The target is an Actinomycetes RNA polymerase sigma-70 factor of the sigma-E family.

Target sequence: MYLVKEVTLGTDTVLDPAELYRTHRPGLVRLAVLLPGDRGLAEDVVQDAFLALFRRPPLDDPAGAGGYLRVSVVNGARSAHRRAARRLRHRTGDRDDAPPADTGVLLDEEHREVLAAVRRLPRRQREVLVLRYWAGLSEAEIAETLGVSRGTVKTCASRALAKLEGELR

Starting minibinder sequence: PASYEDLPDKLQRFFRRRAERNPENYLEDSLLAIRMHVRLRRYARSGVSPEEIQRKLVRFAQTFSDYFSDEEFDELRAILQ

Modelled complex:
């Protein structure tokens, strides 16, 4: 006899799937839009990240659900971007609009400037920065996720931050 | 203060712990962490003393003091010192 198993996040805490969705989804959509630039794909990527979390074996650390979801969104956005690029010939070249700027607690002008600056980074530099700060990954974990050396991660992070220094006031 | 090389990691861990307890804040916390790290890099390159770097970072953090509980802000201040 099998028990139908809820998502188990490590040891003591089993989070309600509906509460995880409600709590994390808005920020994950905003994160996802930063990466591919296609809002419709961003929502699909976020939905797939939740499905992946709920279908996998329990995480070792119950506090890791947010991190798992953020990494899953970044990986999904990379795949979605590649697929969208291949389909571009069939579309008339319609472009996604910029994401909505005002869906957070600290949505001031400097906040928007940081987001815009992150979006203007070269793709690899943006991915490294997003994985470090939004997903909370170590340099080693970022290197593994992106399939690059740790030296490349360090260089990308340094260059990304240097560009932000020059653009932000 | 500790080495400024370690400060970005300490700040990242502080904001990550907050975001894990209050996931609705993780975007804003991540942006604040980036803004502080960028300021740290800028000040370190300008050649000002470590004590002045500390004062400037604490002053920046104070512009967001209402965003934090008193206990959280005390922890953040201790990290910056």
């Amino acid at each position: 006899m099998y028990l139908v198993k809820e998502v188990t996040l490590g040891t003591d805490t089993v989070l309600d799937p509906a509460e995880l969705y409600r709590t994390h989804r808005p920020g994950l959509v905003r994160l996802a839009v930063l990466l591919p630039g296609d809002r419709g794909l961003a929502e699909d990527v976020v939905q797939d990240a939740f499905l992946a979390l709920f279908r996998r074996p329990p995480l070792d650390d119950p506090a890791g659900a947010g991190g798992y979801l953020r990494v899953s969104v970044v990986n999904g956005a990379r795949s979605a971007h590649r697929r969208a690029a291949r389909r571009l010939r069939h579309r008339t070249g319609d472009r996604d609009d910029a994401p909505p700027a005002d869906t957070g607690v600290l949505l001031d002008e400097e906040h928007r400037e940081v987001l815009a600056a992150v979006r203007r980074l070269p793709r690899r530099q943006r991915e490294v920065l997003v994985l470090r700060y939004w997903a909370g990954l170590s340099e080693a974990e970022i290197a593994e996720t992106l399939g690059v050396s740790r030296g490349t991660v360090k260089t990308c992070a340094s260059r990304a931050l240097a560009k932000l220094e020059g653009e932000l006031r | 203060p500790a080495s400024y090389e370690d400060l970005p990691d300490k700040l990242q861990r502080f904001f990550r712990r907050r975001a894990e307890r209050n996931p609705e804040n993780y975007l804003e916390d991540s942006l604040l962490a980036i803004r502080m790290h960028v300021r740290l890099r800028r000040y370190a390159r300008s050649g000002v003393s470590p004590e002045e770097i500390q004062r400037k970072l604490v002053r920046f953090a104070q512009t967001f003091s209402d965003y934090f509980s008193d206990e959280e802000f005390d922890e953040l201040r201790a990290i910056l010192q």

All structures and binding effects described here are computed, not measured.

## Variant 1

The binder's Glu28 forms a salt bridge with target Arg30, its Val38 rests against target Leu164 and Glu165, and its Glu20 has no stable contact. How does Glu20Ala/Glu28Gln/Val38Gln bind compared with the starting design, our reference?

Result: Far more weakly, the prediction says. Gln28 loses the salt bridge, and Gln38 keeps only Glu165. A polar amide may suit the surface around Leu164 poorly, though the mutations' effects cannot be separated.

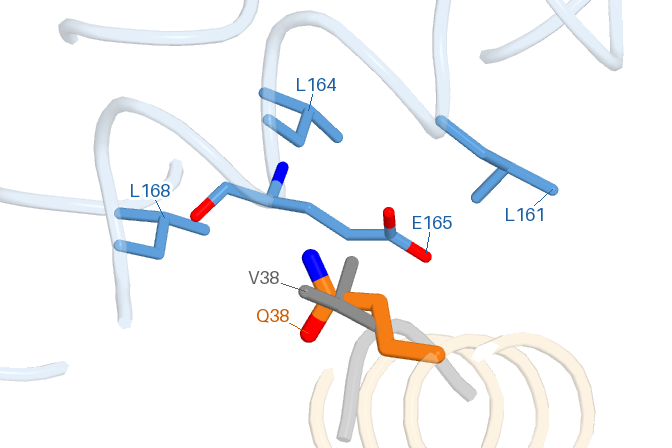
Val38Gln, with the old side chain gray, the new one orange, and target Leu161, Leu164, Glu165 and Leu168 blue. Here and below, any dashes link polar atoms that lie close in one sampled model; a bond that most other predictions lack is treated as absent in the text.

## Variant 2

On the binder's second helix, Ile34 nestles against target Leu129, Tyr133 and Trp134, Arg35 pairs with target Glu110, and Leu32 has no lasting contact. Does Leu32Ile/Ile34Val/Arg35Phe strengthen, weaken or preserve binding?

Result: It weakens binding greatly, by this estimate. The binder cannot be placed reliably, so its new contacts are unknown. Losing the positive charge facing Glu110 is one plausible cause.

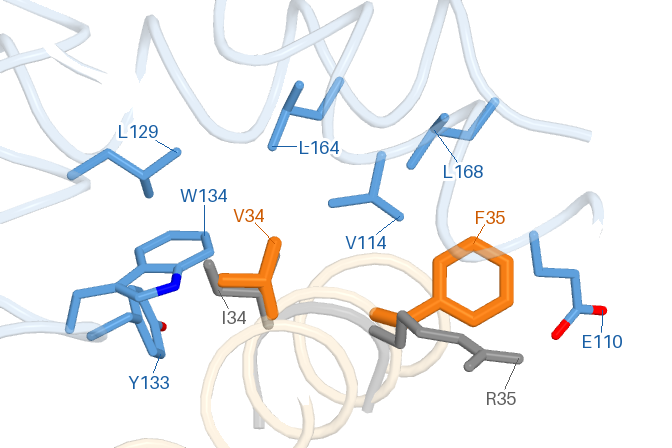
Ile34Val and Arg35Phe, with target Glu110, Leu129, Tyr133 and Trp134.

## Variant 3

On the binder's first helix, Gln12 and Arg16 hydrogen-bond to target Arg132 and Gly136, respectively. Binder Glu28 pairs with target Arg30. Does Gln12Arg/Arg16Leu/Glu28Gln leave binding better or worse?

Result: Better, as modelled, and this becomes the reference. Arg12 lies against target Arg132 and Tyr133 despite the neighbouring positive charge, and Leu16 meets target Trp134 and Gly136. Gln28 hydrogen-bonds to the target backbone at Val105 and Leu107. Gripping that loop may help, although the same glutamine made no such bonds in variant 1.

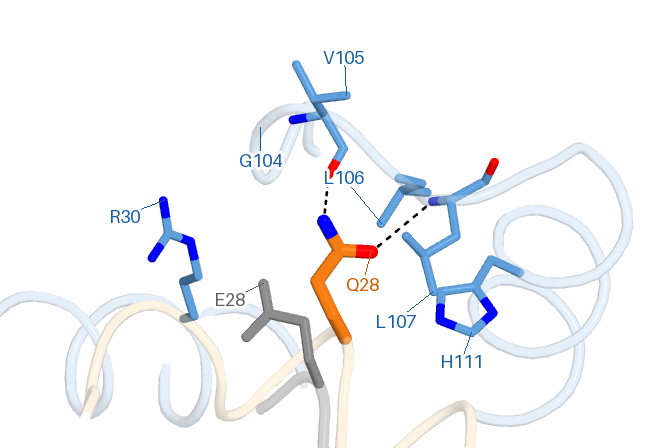
Glu28Gln, with target Arg30, Val105, Leu107 and His111.

## Variant 4

Binder Tyr26 hydrogen-bonds to target Arg70, while binder Leu31 and Ile34 cover a largely hydrophobic patch around target Trp134. What does Tyr26Ala/Leu31Thr/Ile34Val do to the strength of the complex?

Result: It is predicted to strengthen it, and all three mutations carry forward. Ala26 touches target Arg30, Thr31 keeps target His111 and Val114, and Val34 keeps target Tyr133 and Trp134. The smaller side chains give up several interactions, so the contacts do not explain the gain.

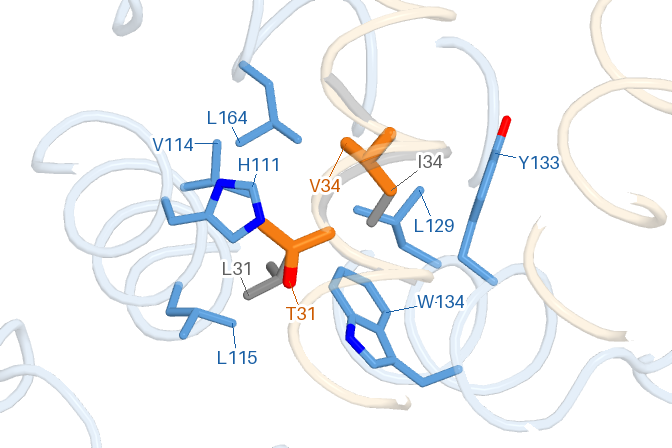
Leu31Thr and Ile34Val, with target His111, Val114, Tyr133 and Trp134.

## Variant 5

The binder's Leu32 and its third-helix Phe64 both touch target Leu107, and its Ala33 meets target Tyr133. In what direction, if any, would Leu32Glu/Ala33Val/Phe64Val move binding?

Result: Sharply downward, in the prediction. Glu32 hydrogen-bonds to target His111 and Val33 keeps Tyr133, but neither Glu32 nor Val64 reaches Leu107. Stripping hydrophobic cover from that leucine while adding a charge nearby is probably costly.

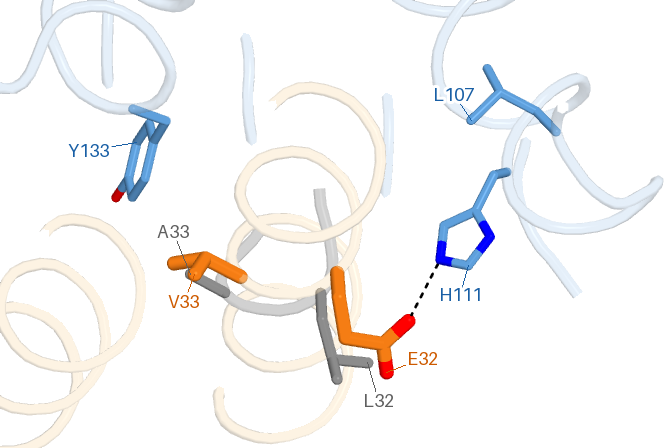
Leu32Glu and Ala33Val, with target Leu107, His111 and Tyr133.

## Variant 6

Binder Arg35 forms salt bridges with target Asp108 and Glu110. Binder Leu16 touches target Gly136, and Leu32 touches target Leu107 and His111. What verdict does Leu16Asn/Leu32Pro/Arg35Tyr earn?

Result: Unfavourable; predicted binding falls steeply. Asn16 only grazes Gly136, Pro32 loses contact, and Tyr35 abandons the acidic pair, reaching target Leu168 and Arg169. The missing salt bridges probably matter, and proline may also distort the second helix.

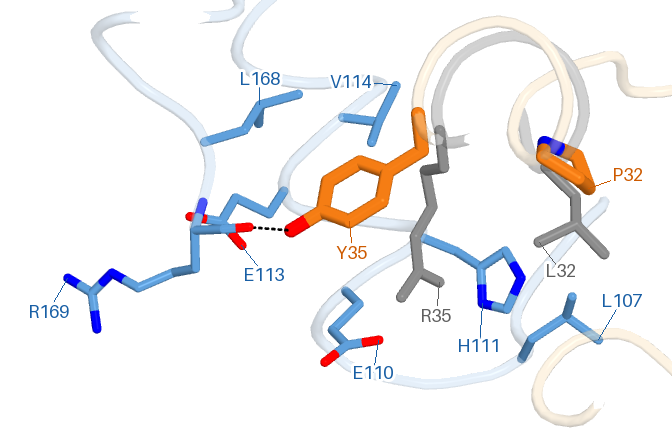
Arg35Tyr and Leu32Pro, with target Leu107, Glu110, Leu168 and Arg169.

## Variant 7

The binder's Arg41 and Arg45 both pair with target Glu165, while its Leu16 sits against target Gly136. How does Leu16Val/Arg41His/Arg45Asn bind compared with the reference?

Result: It is expected to bind much more weakly. Val16 just brushes Gly136, His41 rests on target Leu161 and Ala162, and Asn45 has no stable partner. Removing both salt bridges to Glu165 at once is a likely cause.

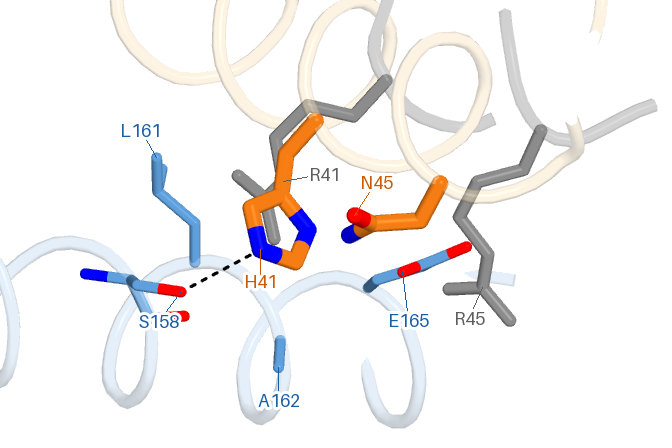
Arg41His and Arg45Asn, with target Leu161, Ala162 and Glu165.

## Variant 8

In the binder, Leu16 touches target Gly136, Leu32 meets target Leu107 and His111, and Arg45 pairs with target Glu165. Does Leu16Ile/Leu32Asn/Arg45Lys strengthen, weaken or preserve binding?

Result: It roughly preserves it, by this estimate, and the reference stays. Ile16 keeps Gly136, Lys45 keeps the salt bridge, and Asn32 hydrogen-bonds to His111 while still lying against it. The conservative swaps appear tolerated, as does a neutral amide at position 32.

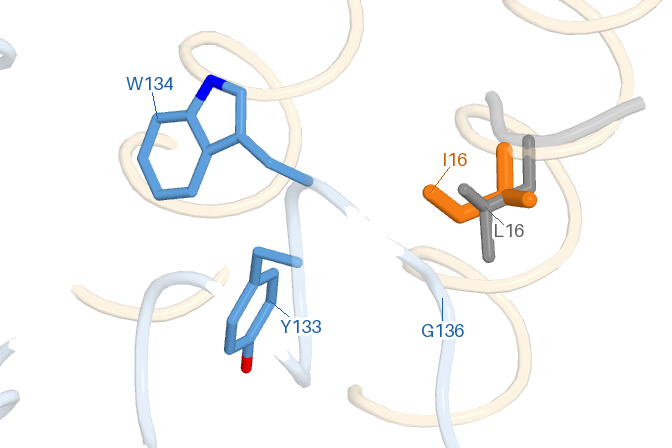
Leu16Ile, with target Tyr133, Trp134 and Gly136.

## Variant 9

Binder Leu27 touches target Leu34, Leu115 and Trp134. Binder Gln28 hydrogen-bonds to the target backbone at Val105 and Leu107, as Ser30 does at target Tyr133. Does Leu27Ile/Gln28Asn/Ser30Gly leave binding better or worse?

Result: Better, as computed, making this the new reference. Ile27 settles against target Arg30 and Leu34, Asn28 keeps the loop hydrogen bonds and now leans on Leu107, and Gly30 gives up serine's bond. The shorter amide may fit the loop more snugly, but no single mutation can take the credit.

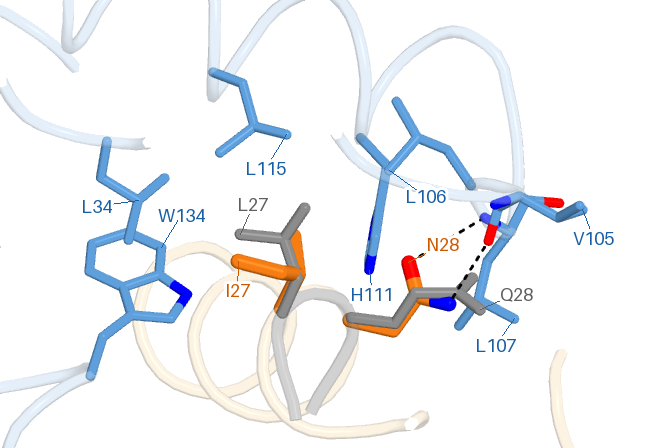
Leu27Ile and Gln28Asn, with target Leu34, Val105, Leu107 and Trp134.

## Variant 10

The binder's Arg12 lies along target Arg132 and Tyr133, and its Leu32 and Tyr67 both touch target Leu107. What does Arg12Gly/Leu32Glu/Tyr67Phe do to the strength of the complex?

Result: It greatly weakens the modelled complex. Gly12 and Phe67 make no lasting contact, Glu32 hydrogen-bonds to target His111, and binder Asn28 loses its bonds to the target loop. As in variant 5, glutamate at 32 may unsettle the hold on Leu107, though losing Arg12 could matter too.

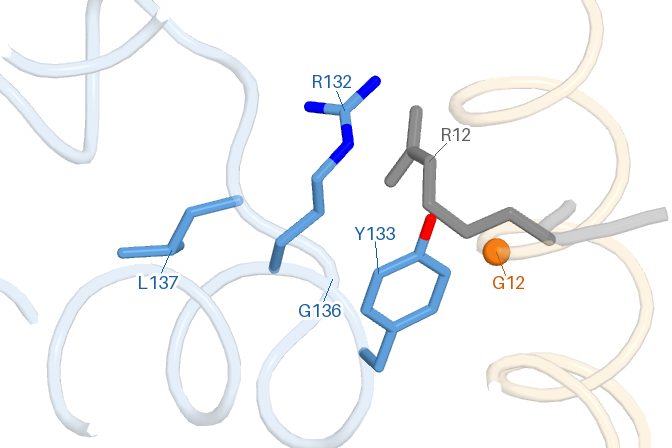
Arg12Gly, with target Arg132, Tyr133 and Gly136.

## Variant 11

Binder Ile27 touches target Arg30 and Leu34, while binder Val38 rests on target Glu165, which also pairs with binder Arg41. Which way, if any, would Ile27Thr/Val38Arg/Arg41Ile move binding?

Result: Downward, according to the prediction. Thr27 shifts to target Leu115, Arg38 forms salt bridges with target Glu110 and Glu165, and Ile41 touches only target Leu161. The new charge pairs apparently cannot offset the losses, which include binder Asp9's salt bridge to target Arg132.

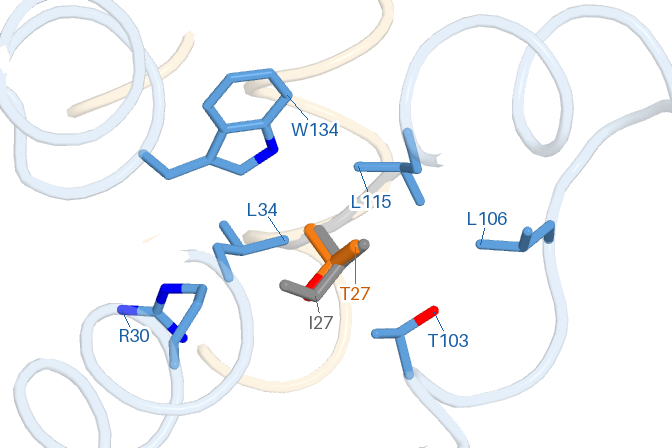
Ile27Thr, with target Arg30, Leu34, Leu115 and Trp134.

## Variant 12

The binder's Thr31 touches target His111 and Val114, while its Val38 and Arg41 engage target Glu165. What is the verdict on Thr31Val/Val38Leu/Arg41Pro?

Result: Neutral; predicted binding is about flat, and the reference stands. Val31 adds target Leu115, and Leu38 adds target Leu161 and Leu164. Pro41 touches Glu165 without a salt bridge. Extra hydrophobic contact may balance the lost charge and any strain from proline.

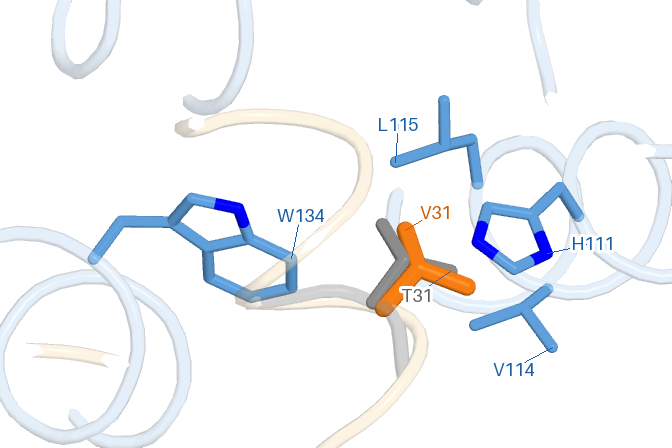
Thr31Val, with target His111, Val114 and Leu115.

## Variant 13

In the binder, Asp9 pairs with target Arg132, Pro23 grazes target Arg30, and Asn28 hydrogen-bonds to target Val105 and Leu107. How does Asp9Tyr/Pro23Asp/Asn28Val bind compared with the reference?

Result: About equally well in the model, so nothing carries forward. Tyr9 loses contact and Val28 touches only target His111, but Asp23 gains a salt bridge to Arg30. That may compensate, and the loop hydrogen bonds seem replaceable.

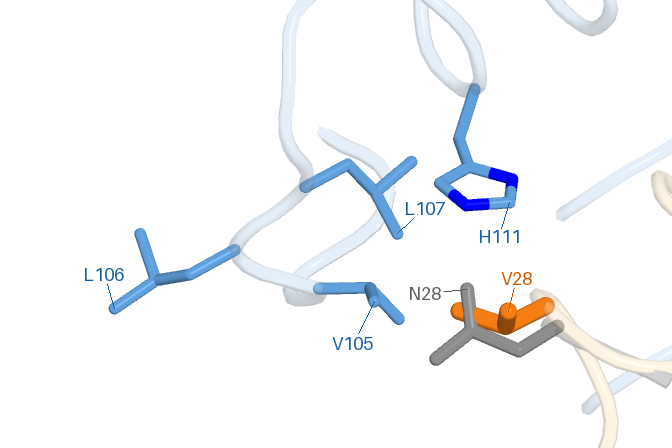
Asn28Val, with target Val105, Leu107 and His111.

## Variant 14

Binder Ile27 meets target Arg30 and Leu34, Leu32 meets target Leu107 and His111, and Val38 meets target Glu165. Does Ile27Glu/Leu32Thr/Val38Met leave binding better or worse?

Result: Worse, as predicted. Glu27 and Thr32 hydrogen-bond to target Thr103 and His111, respectively, and Met38 adds target Leu164 and Leu168. Polar groups must shed water to bind, so the new bonds may not repay the hydrophobic contacts lost at target Leu34 and Leu107.

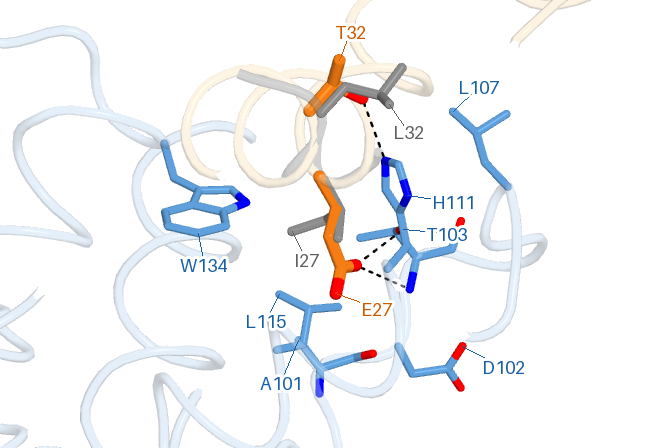
Ile27Glu and Leu32Thr, with target Thr103, Leu107 and His111.

## Variant 15

The binder's Arg12 hydrogen-bonds to the backbone of target Arg132, its Asn28 holds the target loop, and its Val34 sits against target Tyr133 and Trp134. What does Arg12Tyr/Asn28Leu/Val34Asn do to the strength of the complex?

Result: It is computed to weaken it severely. No trustworthy bound arrangement emerges, so any explanation is tentative. Asparagine may be too polar for the aromatic patch facing position 34.

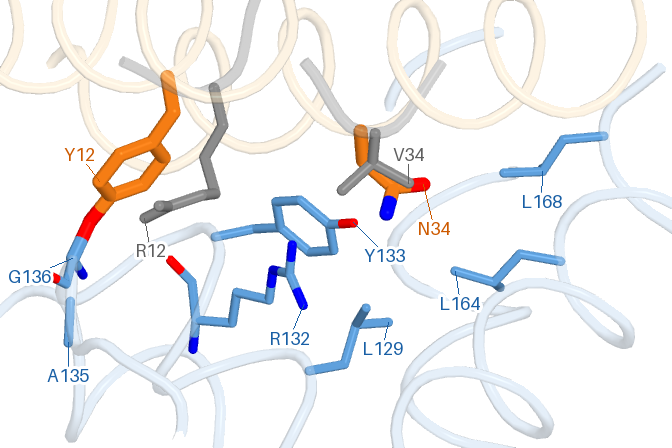
Arg12Tyr and Val34Asn, with target Leu129, Arg132 and Tyr133.

## Variant 16

Binder Ala26 touches target Arg30, Val34 touches target Tyr133 and Trp134, and Val38 touches target Glu165. In what direction, if any, would Ala26Glu/Val34Met/Val38Tyr move binding?

Result: Downward, in the prediction. Glu26 only skims the target, Met34 extends to target Val118, Leu129 and Leu164, and Tyr38 hydrogen-bonds to target Glu110. Binder Ile27 loses target Leu34, suggesting that the added bulk may shift how the helix sits.

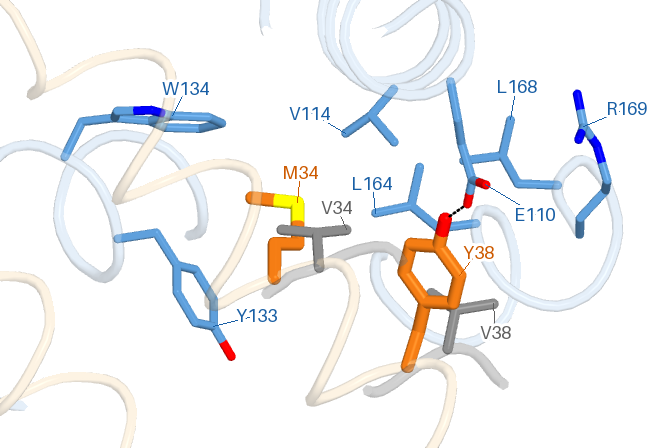
Val34Met and Val38Tyr, with target Glu110, Tyr133, Trp134 and Leu164.

## What this target wants

The best design is variant 9, predicted to bind far better than the start. It carries Gln12Arg/Arg16Leu/Tyr26Ala/Leu27Ile/Glu28Asn/Ser30Gly/Leu31Thr/Ile34Val.

Final sequence: PASYEDLPDKLRRFFLRRAERNPENAINDGTLAVRMHVRLRRYARSGVSPEEIQRKLVRFAQTFSDYFSDEEFDELRAILQ

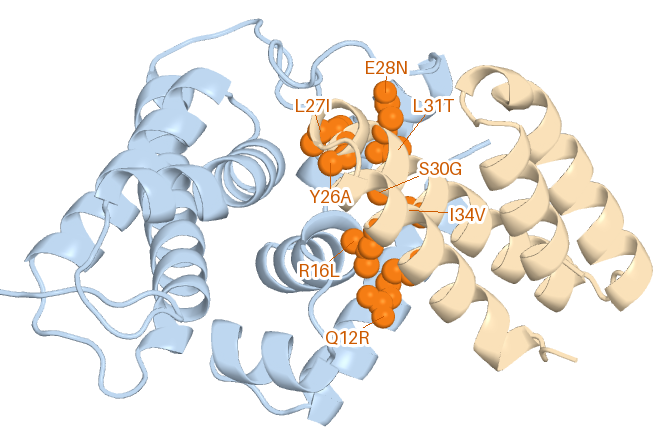
The final complex, with the target pale blue, the binder pale orange, and side chains that differ from the start as orange spheres.

Because the mutations came in groups, preferences at single positions are inferences. The binder's second helix carries most of the interface, and the predictions favour compact side chains there: alanine at 26, glycine at 30, threonine or valine at 31, and modest hydrophobic residues at 27, 34 and 38. They also favour positive charges, with binder Arg35 and Arg39 facing target Glu110, and binder positions 41 and 45 facing target Glu165.

Around target Leu107, the favoured arrangement is a neutral amide at binder position 28, useful but replaceable, and hydrophobic cover from binder Leu32, Phe64 and Tyr67. On the first helix, Arg12 and leucine or isoleucine at 16 suit the target stretch from Arg132 to Gly136.

The predictions argue against polar residues at binder positions 27, 34 and 38, glutamate or proline at 32, aromatics at 35, and removing the charges at 41 and 45 together. Larger side chains with more contacts are no guarantee of tighter predicted binding.